# Edits to a nanobody against an excisionase-like domain

A lone tryptophan marked the binding site, alongside a phenylalanine, a tyrosine and a histidine. The target was an excisionase-like domain-containing protein from Burkholderiales, possibly represented by only one domain, and the binder was a nanobody.

Target sequence: MECRYCHRQKVAAMSAVLPQKMPRLVPIAEWAKIVFGEHAPCGNTLRRWTHEGRISPQPKRVGNNYFVPPSAEYRGD

Starting nanobody: QVQLQESGGGLVMTGGSLRLSCAVSGRTSSIAVIAWFRQAPGKEREFVSGMVWVTGRTYSADSVKDRFTISRDKTKNTVYLQMNSLKPEDTAVYYCAADRRYSPATLYPVSGYKYWGQGTQVTVSS

The predicted pose of the binder on its target:
Amino acid sequence: MECRYCHRQKVAAMSAVLPQKMPRLVPIAEWAKIVFGEHAPCGNTLRRWTHEGRISPQPKRVGNNYFVPPSAEYRGD
Amino acid sequence: QVQLQESGGGLVMTGGSLRLSCAVSGRTSSIAVIAWFRQAPGKEREFVSGMVWVTGRTYSADSVKDRFTISRDKTKNTVYLQMNSLKPEDTAVYYCAADRRYSPATLYPVSGYKYWGQGTQVTVSS
Repeated sequence: MECRYCHRQKVAAMSAVLPQKMPRLVPIAEWAKIVFGEHAPCGNTLRRWTHEGRISPQPKRVGNNYFVPPSAEYRGD
Repeated sequence: QVQLQESGGGLVMTGGSLRLSCAVSGRTSSIAVIAWFRQAPGKEREFVSGMVWVTGRTYSADSVKDRFTISRDKTKNTVYLQMNSLKPEDTAVYYCAADRRYSPATLYPVSGYKYWGQGTQVTVSS
């Protein structure tokens, strides 16, 4: 399954329910763009950081994706 | 347990240049963000320029972004602030600061930084 297909269907559904009734969670890739901008790392790096505990609060796994609050912080080693 | 030591301050004429250094020691792998702040007499400590450690992305306050540049030398664990076109209003004590956590909300405020150096004086005369 293409990453873009998941983005169009599942992320769009969460975006369509904008902050009225949903927890404020975004895909970890969107969080990375907020925090790092054009320097955001790839998905493999974000999954590694998740396993290493570098993202606080700990990302929630939903299916094959990770979700965090937009306010999550990056932590060094 | 990160230690920061600033150096390179001094007296300089308006229009001159100065390069500040911040030597970083201790658990340097734990740093997520490092920044320069300054405090003029009677004023609040204010953000000057910062660097997100893992990506190298930099930010500068609007008042200095065309004149000051933050950089680092990873081989020496040293961060620099190159200050060009200095003005009397740049006169302040300059501090190096770092923190183990980073987000956009914690970049600019003093409260976002746990580790601080002692400061180095920069005086710009007319």

All structures were predicted, and every effect reported here reflects a computed interface score rather than a measurement. Each candidate was made from and compared with the incumbent, the best design so far. Numbering is sequential along each chain, and all edits are in the nanobody.

## 1. Tyr102Phe

Tyr102Phe, in CDR3, was disfavored by the calculation. The ring still lay against target Val35, and the main chain still paired with target Tyr74, but the hydrogen bond to the Val35 backbone disappeared with the hydroxyl. That probably contributed, although binder Val54 also lost contact with target Phe36.

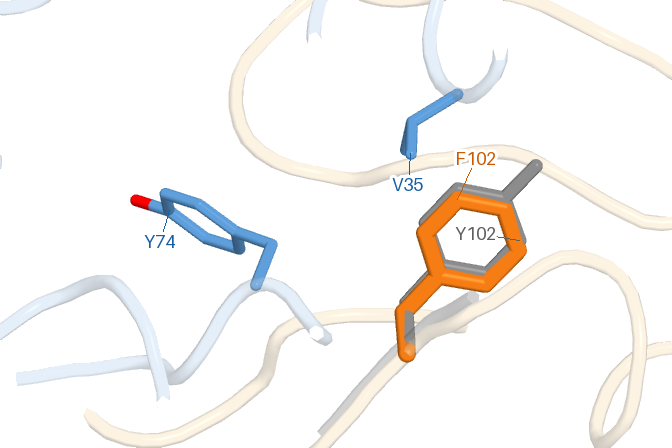
Tyr102Phe beside target Val35 and Tyr74, with the old side chain gray, the new one orange and target residues blue. Dashes in these pictures mark polar contacts in a single prediction; the description keeps to bonds found in a majority of the models.

## 2. Val54Arg

Predicted affinity was far lower with Val54Arg in CDR2. Valine had nestled among target Phe36, Trp49 and Tyr74, whereas the arginine variant could not be placed reliably. A long, charged side chain was probably a poor fit for this aromatic patch.

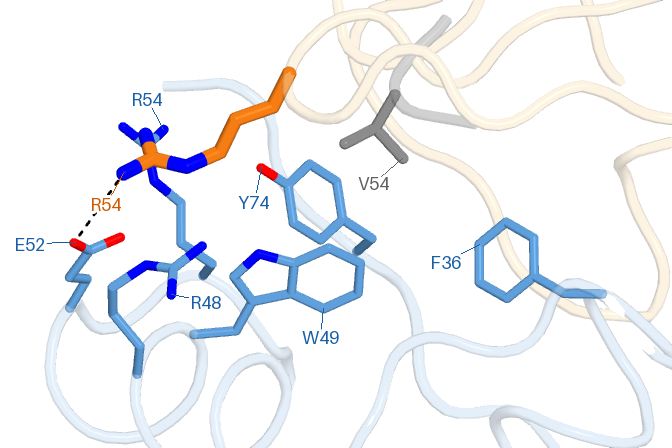
Val54Arg with target Phe36, Arg48, Trp49, Glu52, Arg54 and Tyr74.

## 3. Arg101Met/Tyr102Gln

The CDR3 pair Arg101Met/Tyr102Gln was markedly inferior by the score and gave no dependable pose. Arg101 had formed a salt bridge with target Glu73, despite lying near the like charge of target Arg75. Methionine could not replace that bridge, and glutamine lacked the ring that had covered target Val35. Either loss may have been responsible.

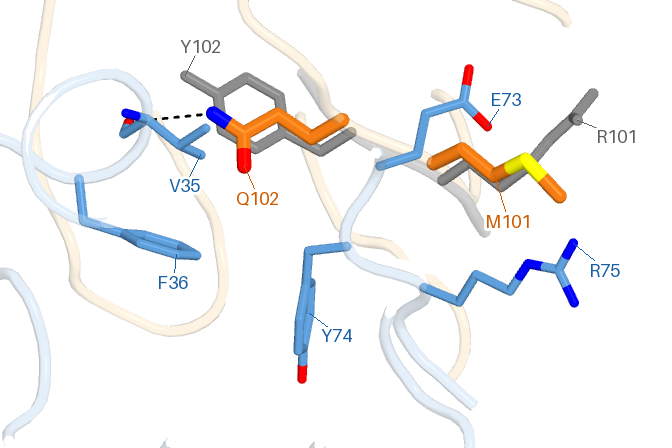
Arg101Met/Tyr102Gln with target Val35, Phe36, Glu73, Tyr74 and Arg75.

## 4. Val54Asn/Thr55Tyr

With Val54Asn/Thr55Tyr in CDR2, the nanobody was much less likely to bind, by the model. Its placement was too uncertain to assign contacts. Asparagine may have been too polar for the aromatic patch, or tyrosine too large where threonine had met target Phe36 and His39.

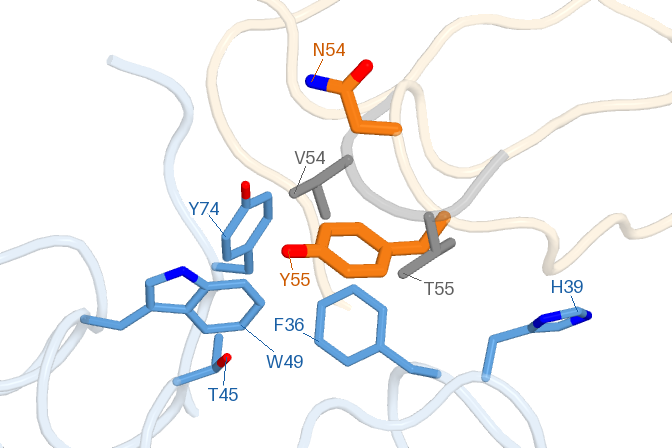
Val54Asn/Thr55Tyr with target Phe36, His39, Thr45, Trp49 and Tyr74.

## 5. Thr55Val/Arg100Thr

Thr55Val/Arg100Thr, spanning CDR2 and CDR3, was favored by the calculation and became the incumbent. Valine retained the contacts with target Phe36 and His39, perhaps suiting their rings better with a methyl in place of a hydroxyl. Thr100 preserved the main-chain hydrogen bond to target Gly76. At target Asp77, packing by binder Ser30 replaced a backbone bond from Ser29. Neither edit could be credited alone.

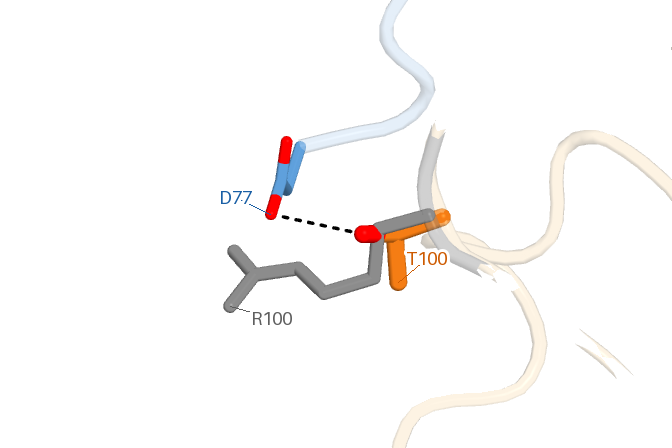
Arg100Thr beside target Asp77.

## 6. Ser103Thr

Ser103Thr in CDR3 was expected to enhance affinity and was carried forward. Both residues rested against target Glu73, while binder Tyr102 lost its hydrogen bond to target Val35. The contacts did not explain the gain, though a branched side chain may have steadied the loop.

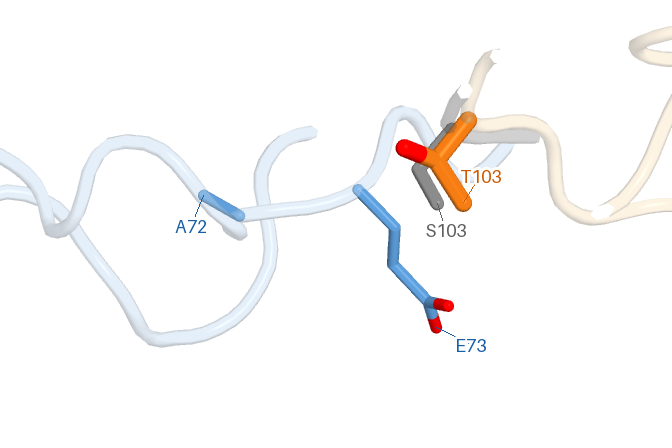
Ser103Thr beside target Ala72 and Glu73.

## 7. Val55Thr/Pro104Gly

The calculation strongly disfavored Val55Thr/Pro104Gly, in CDR2 and CDR3. Threonine still reached target Phe36 and His39, but glycine only grazed target Val35, against which proline had packed. Hydrogen bonds present in the incumbent, from binder Arg57 to the Phe36 backbone and from Thr100 to target Asp77, were also lost. Glycine may have loosened CDR3, although the reversion at 55 could have shared the cost.

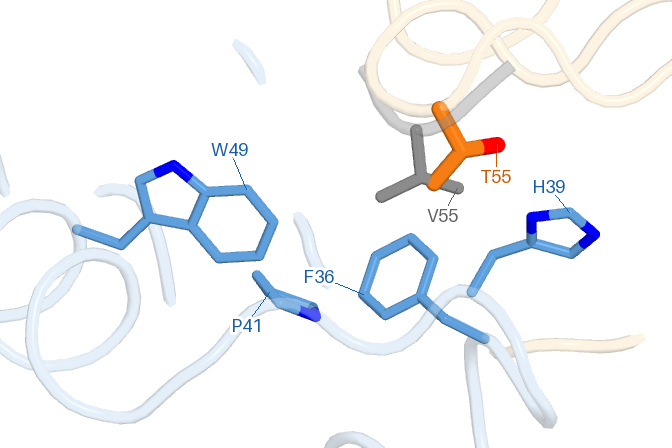
Val55Thr with target Phe36, His39, Pro41 and Trp49.

## 8. Ser30Gly/Thr100Asp

Ser30Gly/Thr100Asp, in CDR1 and CDR3, was inferior by the score. Glycine kept little of serine's contact with target Asp77. Asp100 held the backbone bond to target Gly76 but lost threonine's packing and hydrogen bond with Asp77, possibly through charge repulsion. New bonds from binder Arg27 and Ser29 to the Asp77 backbone did not compensate.

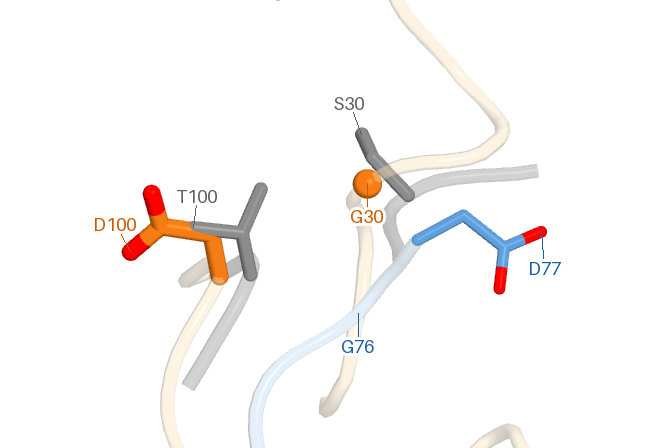
Ser30Gly/Thr100Asp beside target Gly76 and Asp77.

## 9. Thr100Tyr/Pro104Met

Two CDR3 edits, Thr100Tyr/Pro104Met, lowered predicted affinity. Tyrosine kept the bond to target Gly76 and leaned on target Asp77 without hydrogen bonding to it. Methionine merely brushed target Ile34 and Val35, suggesting that compact proline fitted better. Binder Tyr102 and Thr103 gained bonds to the backbone of target Val35 and Ala72, respectively, but these were apparently insufficient.

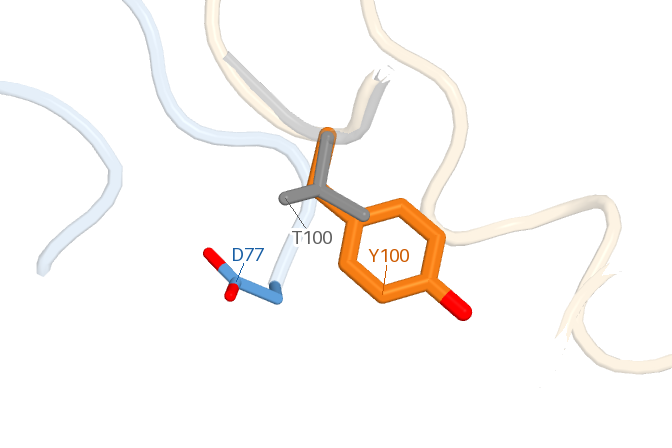
Thr100Tyr beside target Asp77.

## 10. Ser30Asp/Pro104Asp

Ser30Asp/Pro104Asp, in CDR1 and CDR3, was expected to reduce affinity. Asp30 remained against target Asp77, bringing like charges together, while Asp104 made only slight contact with the nonpolar target residues Ile34 and Val35. Both were plausible liabilities. The two backbone bonds gained in the preceding candidate appeared here as well.

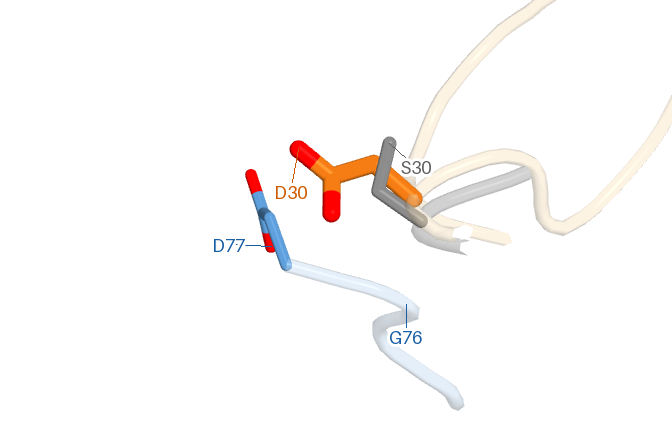
Ser30Asp beside target Gly76 and Asp77.

## 11. Gly56Tyr/Leu107Val

Gly56Tyr/Leu107Val, in CDR2 and CDR3, was far superior by the score and became the incumbent. Glycine had made no persistent contact, whereas tyrosine packed against target His39. Binder Arg57 left His39 and moved its hydrogen bonding from the target backbone at Phe36 to Ile34 and Val35, and Tyr102 regained its bond to Val35. Neither residue at 107 touched the target consistently. The added ring was thus a plausible cause, but it was not tested alone.

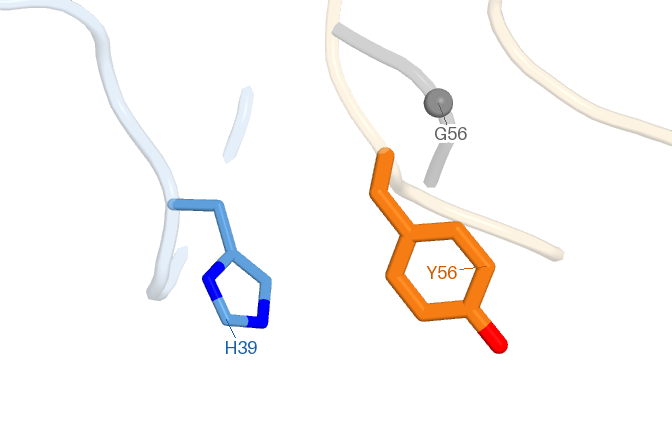
Gly56Tyr beside target His39.

## 12. Arg57Asp/Tyr102Ile

Predicted affinity fell sharply with Arg57Asp/Tyr102Ile, in CDR2 and CDR3, and no reliable pose emerged. Aspartate could not donate arginine's hydrogen bonds to the backbone of target Ile34 and Val35. Isoleucine lacked both the hydroxyl and the ring with which tyrosine had engaged target Val35 and Phe36. Both edits probably undermined recognition of the same helix.

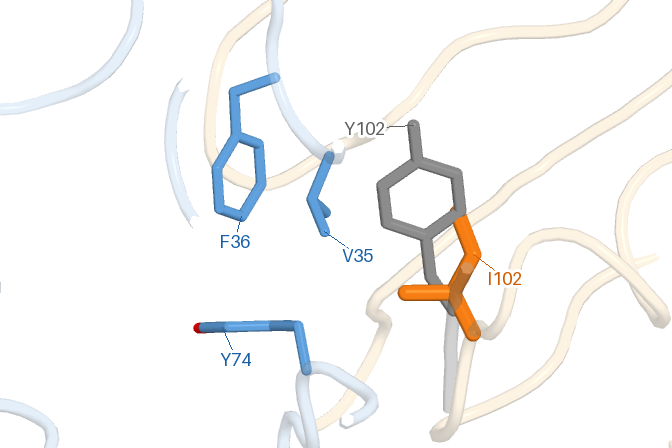
Tyr102Ile with target Val35, Phe36 and Tyr74, the variant overlaid on the earlier design's pose.

## 13. Val55Tyr/Arg57Tyr

The model rated the CDR2 candidate Val55Tyr/Arg57Tyr much less likely to bind. Tyr55 kept valine's contacts with target Phe36 and Pro41 but not His39. Tyr57 met Phe36 and His39 without arginine's backbone bonds. Binder Val52 lost Phe36, Tyr56 lost His39, and Thr100 lost its bond to target Asp77, suggesting that the bulky rings disturbed the wider fit.

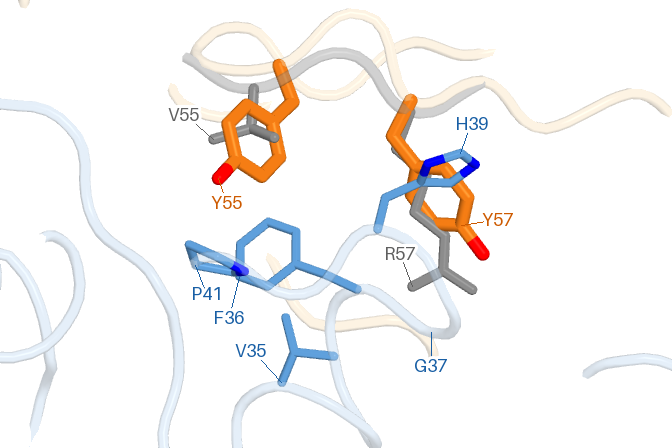
Val55Tyr/Arg57Tyr with target Val35, Phe36, Gly37, His39 and Pro41, the old binder overlaid on the new pose.

## 14. Ala32Leu/Arg57Val

Ala32Leu/Arg57Val, in CDR1 and CDR2, was heavily disfavored by the calculation. No trustworthy complex was obtained. Leucine may have been crowded where alanine had abutted target Tyr74, and the valine side chain could not make arginine's hydrogen bonds to the target helix.

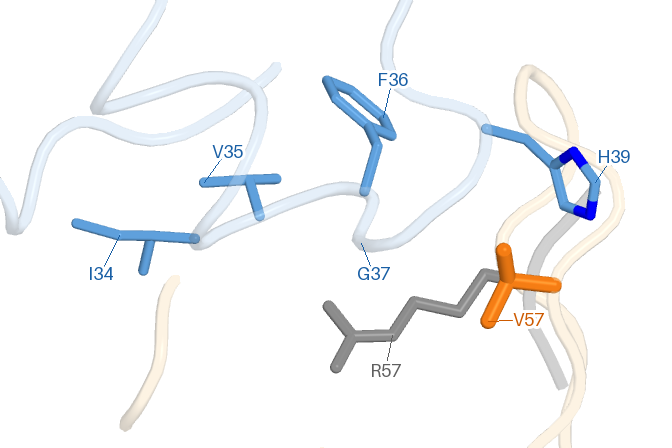
Arg57Val with target Ile34, Val35, Phe36, Gly37 and His39, the variant overlaid on the earlier design's pose.

## 15. Tyr102Phe/Ser111Glu

Predicted affinity was lower for Tyr102Phe/Ser111Glu in CDR3. Phenylalanine preserved the packing against target Val35 and Phe36 but again lacked the bond to the Val35 backbone, and binder Val55 lost contact with target His39. Position 111 had no regular target contact before or after. Together with the first candidate, this pointed toward the missing hydroxyl.

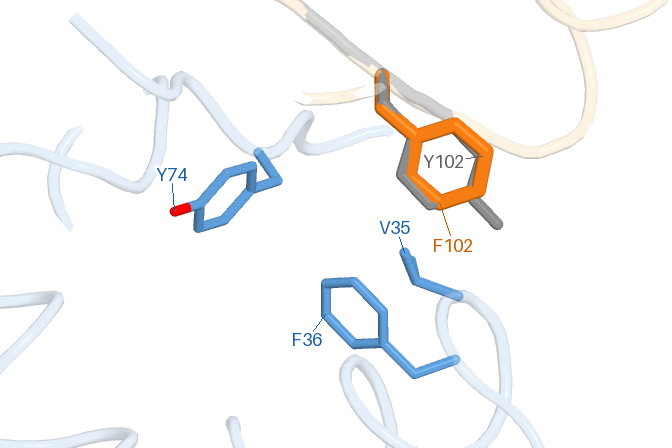
Tyr102Phe with target Val35, Phe36 and Tyr74.

## 16. Ser30Thr

Ser30Thr in CDR1 was essentially neutral by the score, so the incumbent was retained. Threonine lay against target Asp77 as serine had, and its extra methyl apparently added little.

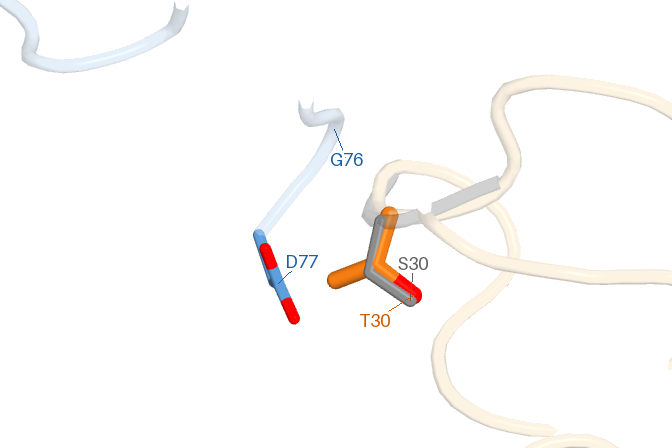
Ser30Thr beside target Gly76 and Asp77.

## The final design and the target's preferences

The best design was candidate 11, carrying Thr55Val/Gly56Tyr/Arg100Thr/Ser103Thr/Leu107Val. It was far superior to the starting nanobody by the score, and its interface was predicted with confidence.

Final nanobody: QVQLQESGGGLVMTGGSLRLSCAVSGRTSSIAVIAWFRQAPGKEREFVSGMVWVVYRTYSADSVKDRFTISRDKTKNTVYLQMNSLKPEDTAVYYCAADTRYTPATVYPVSGYKYWGQGTQVTVSS

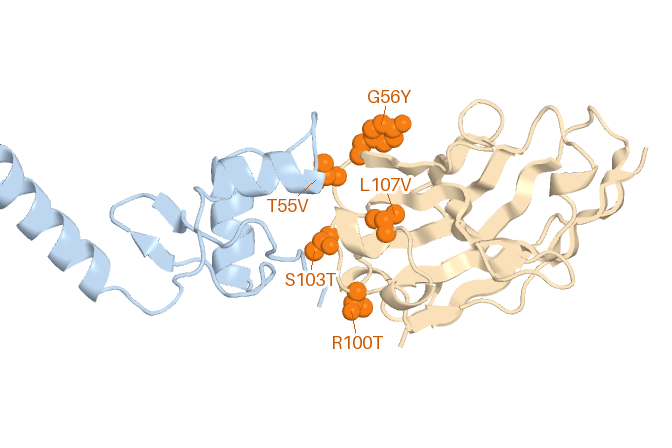
The final complex, with the target pale blue, the binder pale orange and side chains differing from the start as orange spheres.

The predictions favored compact nonpolar side chains against the target's rings: binder Val54 at Trp49 and Tyr74, and Val55 at Phe36, His39 and Pro41. There was room for a ring at binder position 56, against target His39. The target helix at Ile34 and Val35 was best served by hydrogen-bond donors, binder Arg57 and Tyr102, with Pro104 packed alongside. Along the target's C-terminal loop, the preferred design placed Arg101 and Thr103 at Glu73, small hydroxyl-bearing residues at 30 and 100 by Asp77, and main-chain bonds to Tyr74 and Gly76.

The calculations argued against charged or polar residues at binder position 54, bulk at 32 or 55, acids facing target Asp77, and replacement of Arg57, Arg101, Tyr102 or Pro104. Only Val54Arg and Tyr102Phe were disfavored as single edits, so the other cautions rested on paired changes.